The target is the small subunit of the diol dehydratase-reactivating factor from Lactobacillaceae.

Target sequence: MMNNDKPSIIVAIEDENQAIDRLQSLFNGIEEEEIPVTTMVLKFNDVKQRAYQAALASRLSVGIGFEGSEIVVHYKNLHEEEPLFDILNANASQQRILGANAARLVKGTPFKELKQ

Starting nanobody, numbered sequentially along the chain: EVQLVESGGGVVQPGGSLRLSCAASGFTISDYAMYWYRQAAGIERELIAAILSDELTLYVDSVKGRFTISRDNSENTMYLQMNSLRAEDTGLYYCARDNTPGGPGVLYQSDYESWGQGTLVTVSS

Backbone model:
Amino acid sequence: MMNNDKPSIIVAIEDENQAIDRLQSLFNGIEEEEIPVTTMVLKFNDVKQRAYQAALASRLSVGIGFEGSEIVVHYKNLHEEEPLFDILNANASQQRILGANAARLVKGTPFKELKQ
Amino acid sequence: EVQLVESGGGVVQPGGSLRLSCAASGFTISDYAMYWYRQAAGIERELIAAILSDELTLYVDSVKGRFTISRDNSENTMYLQMNSLRAEDTGLYYCARDNTPGGPGVLYQSDYESWGQGTLVTVSS
Repeated sequence: MMNNDKPSIIVAIEDENQAIDRLQSLFNGIEEEEIPVTTMVLKFNDVKQRAYQAALASRLSVGIGFEGSEIVVHYKNLHEEEPLFDILNANASQQRILGANAARLVKGTPFKELKQ
Repeated sequence: EVQLVESGGGVVQPGGSLRLSCAASGFTISDYAMYWYRQAAGIERELIAAILSDELTLYVDSVKGRFTISRDNSENTMYLQMNSLRAEDTGLYYCARDNTPGGPGVLYQSDYESWGQGTLVTVSS
């Protein structure tokens, strides 16, 4: 539990064994912006709901969910069904930009452009 | 004492425009994330726009392209320019401050926001 001497963006996972290797570029994008990121088990069936609950649990107010090829970035003040980003089939470069943008949401700096 | 005072609401026809103002006192608006919420009758308040910095604004899909949030730091005032208004935009519009202080590497999240009293926008055909 805890460490947590630092607030972090939360990436929701559905169980502790869920593979996240395919999201490495997403994590790299967040880390390059120097914002902490952790995972948390959040058992919600819908990926938007899971991302939203991660945003509520995050002390940085940013949550990320994923399911299949879908990655969702959410923010505490948005409506659950209206995430900030909802991207299908992101390649590694797009994942890296999406991670950077989640961190930039925390920092209030301009987003990098996501082509598509 | 933190105070937020909204103004600029009124009655307008569909397709019309209004500019709302949120005058802030007791704090510097550039130090905080600022929000516009709206509340239609019988519905919870919902976020419609946010200015997280002078360089970053967010909008919900239903207003994107029609509304523009901005602020004038020298006047300590935030604005919402609303164009192409629709009947479903009718409601009470609130500005709010996120009480979390801004900063890189954000230390912690505040669970509270400070609110104004709201300004009424009526879009009627």

Every structure and outcome here is a computed prediction, and none has been confirmed by experiment.

Problem: Say whether p.Ser53Thr, in the binder's CDR2, raises predicted binding over the starting baseline.

Solution: It doesn't; it lowers it. Binder Ser53 rests against target Gly108 and hydrogen-bonds to its backbone. With threonine, the mutant cannot be placed reliably on the target. The hydroxyl survives the replacement, so the added methyl group may be what suits this close approach poorly. Ser53 stays.

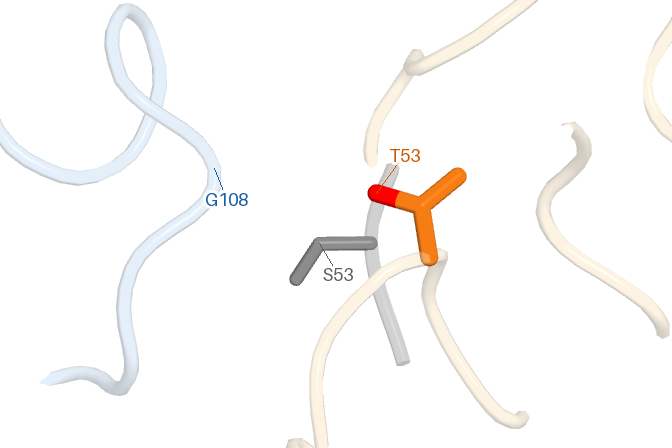
The replacement p.Ser53Thr beside target Gly108, with the old side chain gray, the new one orange and the target blue. Here and below, any dashes link polar atoms that lie close in one sampled model; the text counts only contacts that most of the models share.

Problem: Would p.Leu52Ile, in CDR2, be a predicted step backward for this binder?

Solution: No, a large step forward. Binder Leu52 only grazes target Tyr75 and Leu105, whereas isoleucine packs against both, and binder Leu58 now reaches target Tyr75 too. The two side chains are equal in size, so moving the branch nearer the backbone probably improves the fit to this hydrophobic patch. This mutant becomes the baseline.

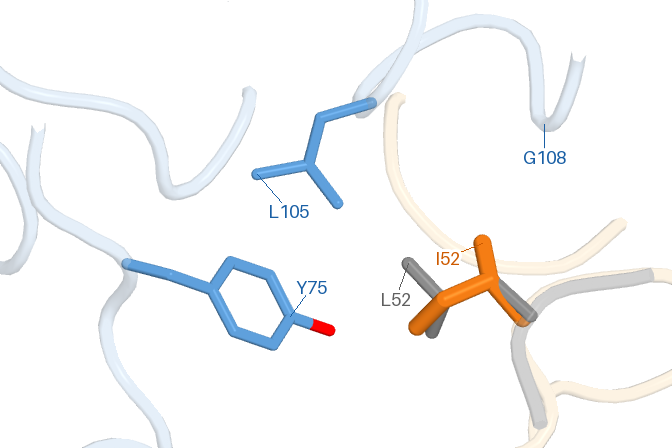
The replacement p.Leu52Ile with target Tyr75, Leu105 and Gly108.

Problem: State whether p.Ile52Thr is favourable or unfavourable for predicted binding.

Solution: Strongly unfavourable. Binder Ile52 lies against target Tyr75 and Leu105, but the threonine mutant has no dependable binding arrangement. Threonine branches at the same point while being smaller and polar, which suggests that the patch needs nonpolar bulk as well as shape. Ile52 is kept.

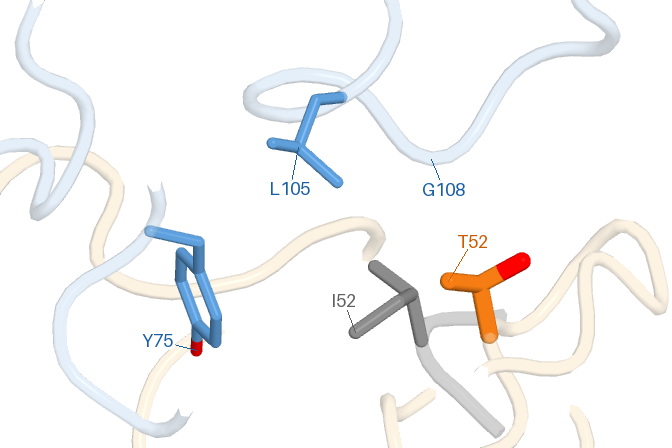
The replacement p.Ile52Thr with target Tyr75, Leu105 and Gly108.

Problem: Say whether p.Leu56Tyr, in CDR2, raises predicted binding.

Solution: It doesn't; it lowers it sharply. Binder Leu56 nestles among target Leu105, Gly108 and Phe111. The mutant's position on the target is uncertain, but a rigid ring with a polar tip plausibly cannot reproduce leucine's fit. The baseline keeps Leu56.

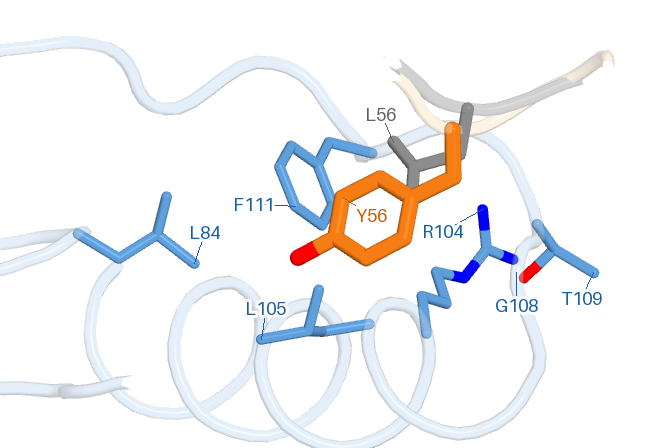
The p.Leu56Tyr mutant laid onto the earlier pose, with target residues including Leu105, Gly108 and Phe111.

Problem: Would p.Tyr108Ser, in the binder's CDR3, be a step backward?

Solution: No, predicted binding more or less stands still. Binder Tyr108 only brushes target Arg59, and serine makes no lasting contact. The ring seems to contribute little in this baseline, and the replacement is not carried forward.

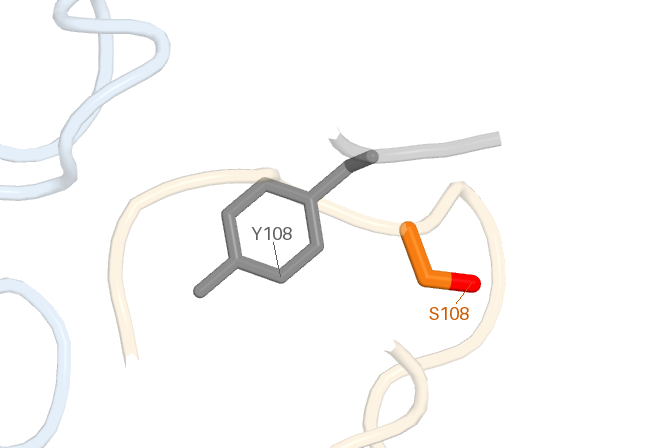
The replacement p.Tyr108Ser, with the old binder laid onto the new pose and no target residue near enough to draw.

Problem: State whether p.Gly102Arg, in CDR3, is favourable or unfavourable for predicted binding.

Solution: Strongly favourable. Binder Gly102 has no consistent contact with the target, while arginine hydrogen-bonds to the backbone of target Val106. Its long side chain, tipped with hydrogen-bond donors, likely gives the loop an extra anchor. The baseline now carries p.Leu52Ile + p.Gly102Arg.

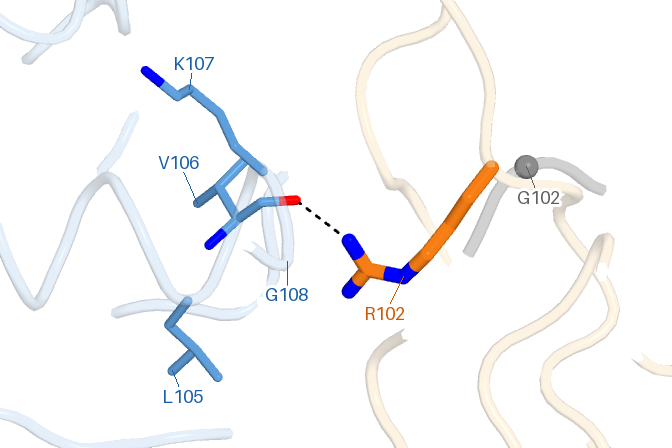
The replacement p.Gly102Arg with target Leu105, Val106, Lys107 and Gly108.

Problem: Say whether p.Tyr108Leu raises predicted binding.

Solution: It doesn't; it lowers it. In this baseline, binder Tyr108 skims target Arg59 and Leu60. Leucine sits more firmly against target Arg59, so the contacts do not explain the decline. Tyr108 remains.

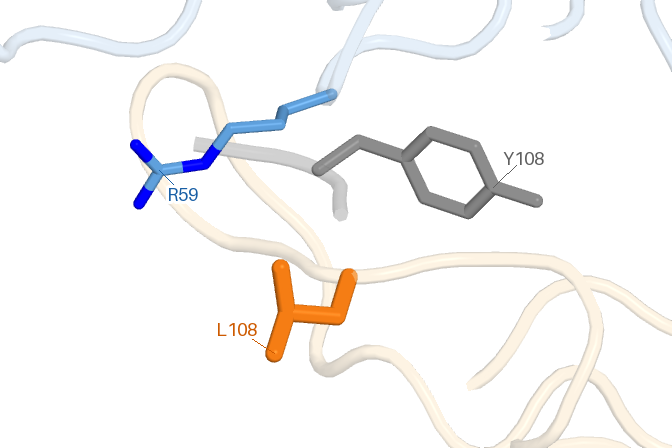
The replacement p.Tyr108Leu near target Arg59, with the old binder laid onto the new pose.

Problem: Would p.Arg102Leu be a step backward for this binder?

Solution: Yes, predicted binding worsens. Leucine's side chain cannot form the hydrogen bond that binder Arg102 makes to the backbone of target Val106, and it finds no stable contact instead. Together with the glycine result, this suggests that reach and a polar tip matter more than bulk alone. Arg102 is retained.

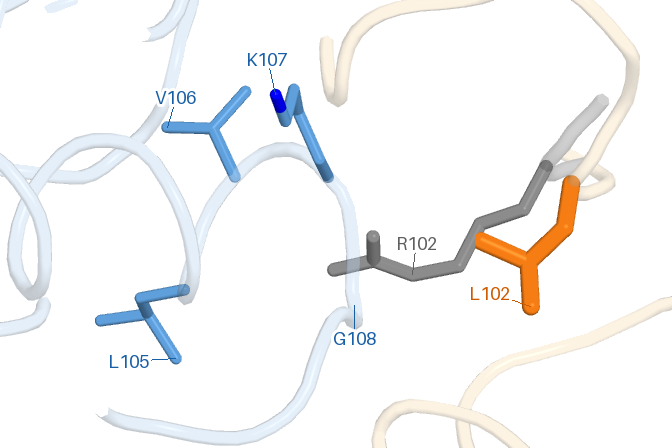
The replacement p.Arg102Leu with target Leu105, Val106, Lys107 and Gly108.

Problem: State whether p.Tyr108Trp is favourable or unfavourable for predicted binding.

Solution: Unfavourable. Like binder Tyr108, tryptophan makes only glancing contact with target Arg59 and Leu60, and it adds an equally faint touch on target Val106. The larger ring gains no firm packing, though that alone does not account for the drop. The baseline is unchanged.

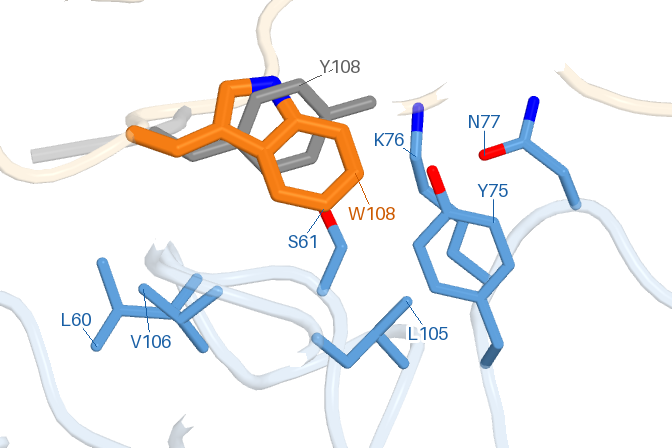
The replacement p.Tyr108Trp with target residues including Leu60, Lys76 and Val106.

Problem: Say whether p.Tyr35Arg, in CDR1, raises predicted binding.

Solution: It doesn't; it lowers it greatly. Binder Tyr35 hydrogen-bonds to target Tyr75 and leans on target Asn77. With arginine, no trustworthy complex emerges. A flexible, charged chain probably cannot supply both the flat packing surface and the well-placed hydrogen bond. Tyr35 stays.

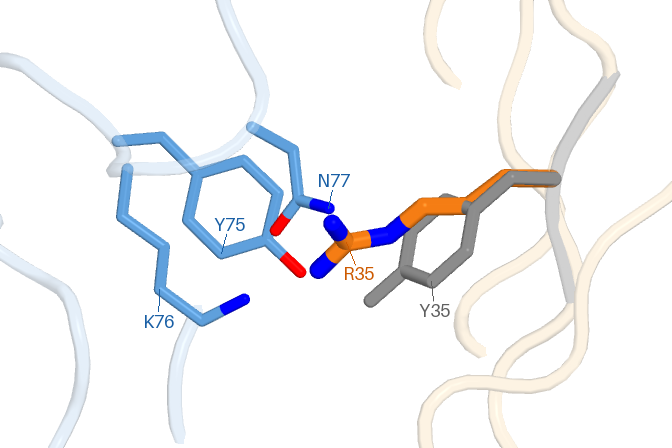
The p.Tyr35Arg mutant laid onto the earlier pose, with target Tyr75, Lys76 and Asn77.

Problem: Would p.Leu56Tyr be a step backward now that the binder carries Arg102?

Solution: Yes, predicted binding is far worse. Binder Leu56 still contacts target Leu105, Gly108 and Phe111 in the baseline, and tyrosine again leaves the binding arrangement uncertain. The added CDR3 hydrogen bond apparently cannot compensate, and Leu56 is kept.

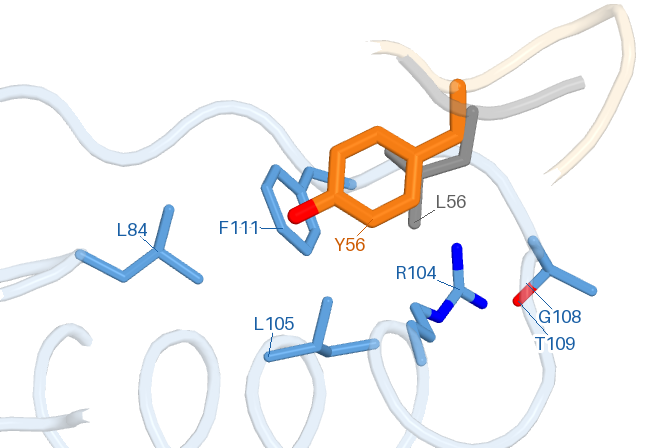
The replacement p.Leu56Tyr with target residues including Leu84, Leu105, Gly108 and Phe111.

Problem: State whether p.Leu56Met is favourable or unfavourable for predicted binding.

Solution: Strongly unfavourable. Methionine keeps leucine's contacts with target Leu105, Gly108 and Phe111 and adds target Thr109, but binder Ile52 loses its packing against target Leu105. The longer, unbranched chain may disturb the neighbouring fit, so hydrophobicity alone seems insufficient. The baseline keeps leucine.

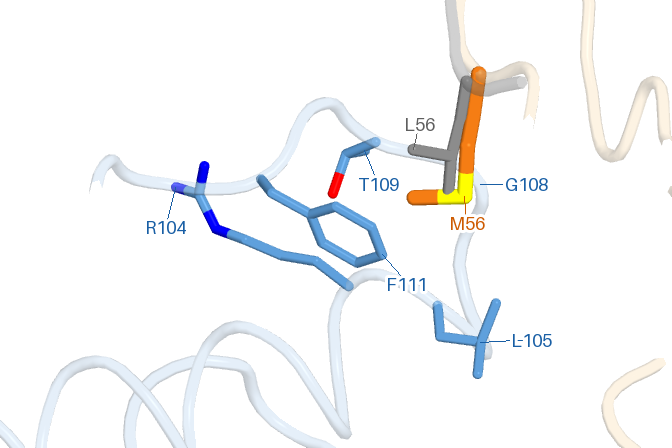
The replacement p.Leu56Met with target Arg104, Leu105, Gly108, Thr109 and Phe111.

Problem: Say whether p.Ser110Gly, in CDR3, raises predicted binding.

Solution: It doesn't; it lowers it. Binder Ser110 lightly touches target Lys76, whereas glycine holds no steady contact, and binder Leu58 stops packing against target Tyr75. Glycine may loosen the loop, with effects elsewhere in the interface. Ser110 remains.

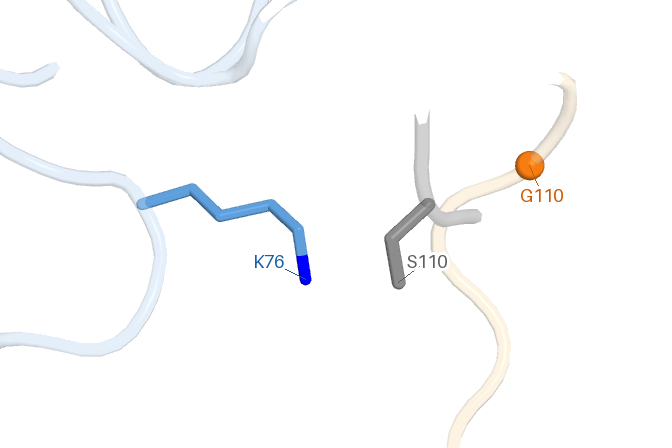
The replacement p.Ser110Gly beside target Lys76.

Problem: Would p.Tyr108Arg be a step backward for this binder?

Solution: Yes, modelled binding weakens. Arginine trades tyrosine's faint contacts with target Arg59 and Leu60 for a hydrogen bond to target Ser61, and binder Arg102 gains one to the backbone of target Lys107. These gains leave the decline unexplained, a reminder that added hydrogen bonds do not guarantee a better design. The binder keeps Tyr108.

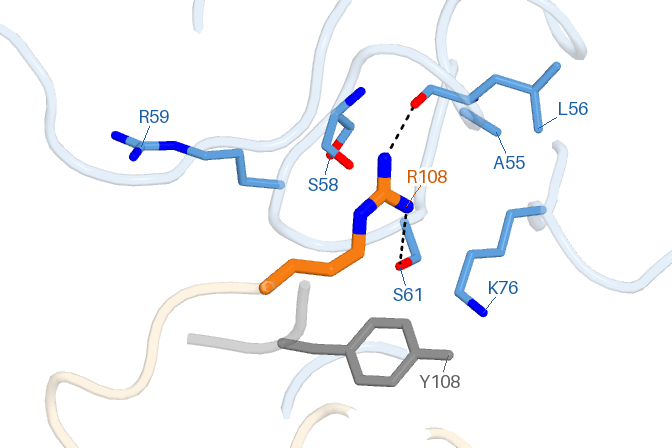
The replacement p.Tyr108Arg near target Arg59, Ser61 and Lys76, with the old binder laid onto the new pose.

Problem: State whether p.Leu56Trp is favourable or unfavourable for predicted binding.

Solution: Strongly unfavourable. Binder Leu56 fits against target Leu105, Gly108 and Phe111, while the tryptophan mutant cannot be positioned with confidence. Since tyrosine and methionine also fare badly, the site appears to prefer leucine's compact, branched shape. Leu56 stays.

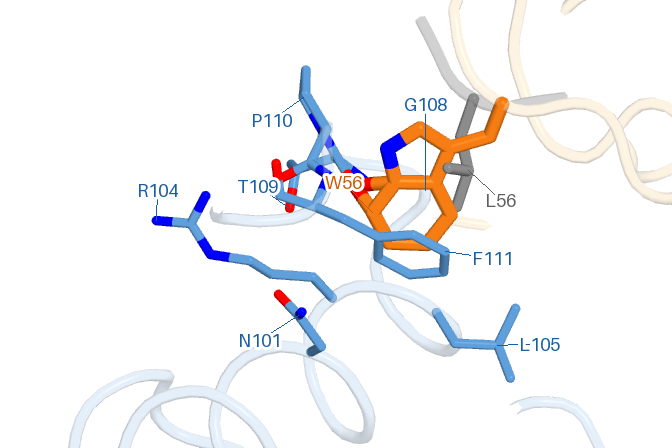
The replacement p.Leu56Trp with target residues including Leu105, Gly108, Pro110 and Phe111.

The best design of the series is p.Leu52Ile + p.Gly102Arg, which has a confidently modelled interface and is predicted to bind far better than the start.

Its sequence: EVQLVESGGGVVQPGGSLRLSCAASGFTISDYAMYWYRQAAGIERELIAAIISDELTLYVDSVKGRFTISRDNSENTMYLQMNSLRAEDTGLYYCARDNTPRGPGVLYQSDYESWGQGTLVTVSS

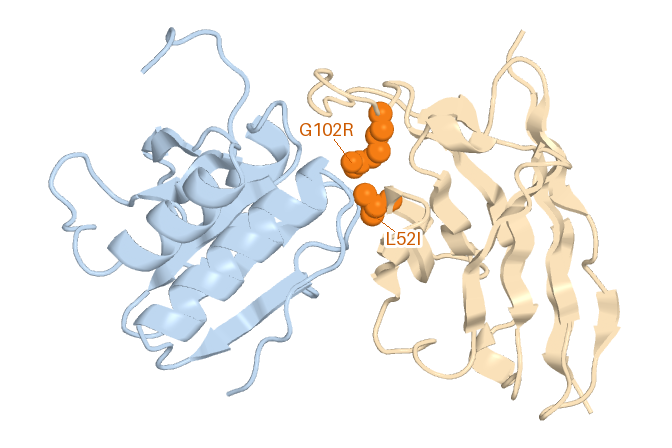
The whole final complex, with the target pale blue, the binder pale orange and the side chains of p.Leu52Ile + p.Gly102Arg as orange spheres.

The predictions favour a binder that covers target Tyr75, Leu84, Leu105 and Phe111 with closely fitted, branched hydrophobic side chains from CDR2: Ile52, Leu56 and Leu58. They also favour hydrogen bonds to the target's backbone, from a small Ser53 to target Gly108 and from a long Arg102 to target Val106. Binder Tyr35 offers a hydroxyl to target Tyr75 and a ring to target Asn77. Binder Tyr37, Leu47 and Glu113 also meet that asparagine, and binder Glu55 lies against target Pro110, although these four positions, like Leu58, are untested by replacement.

The changes to avoid in the binder, by these predictions, are aromatic rings or methionine at 56, threonine at 52 or 53, leucine at 52 or 102, arginine at 35, and glycine at 102 or 110. At binder position 108, on the edge of the interface, nothing tried improves on tyrosine, even when it adds contacts.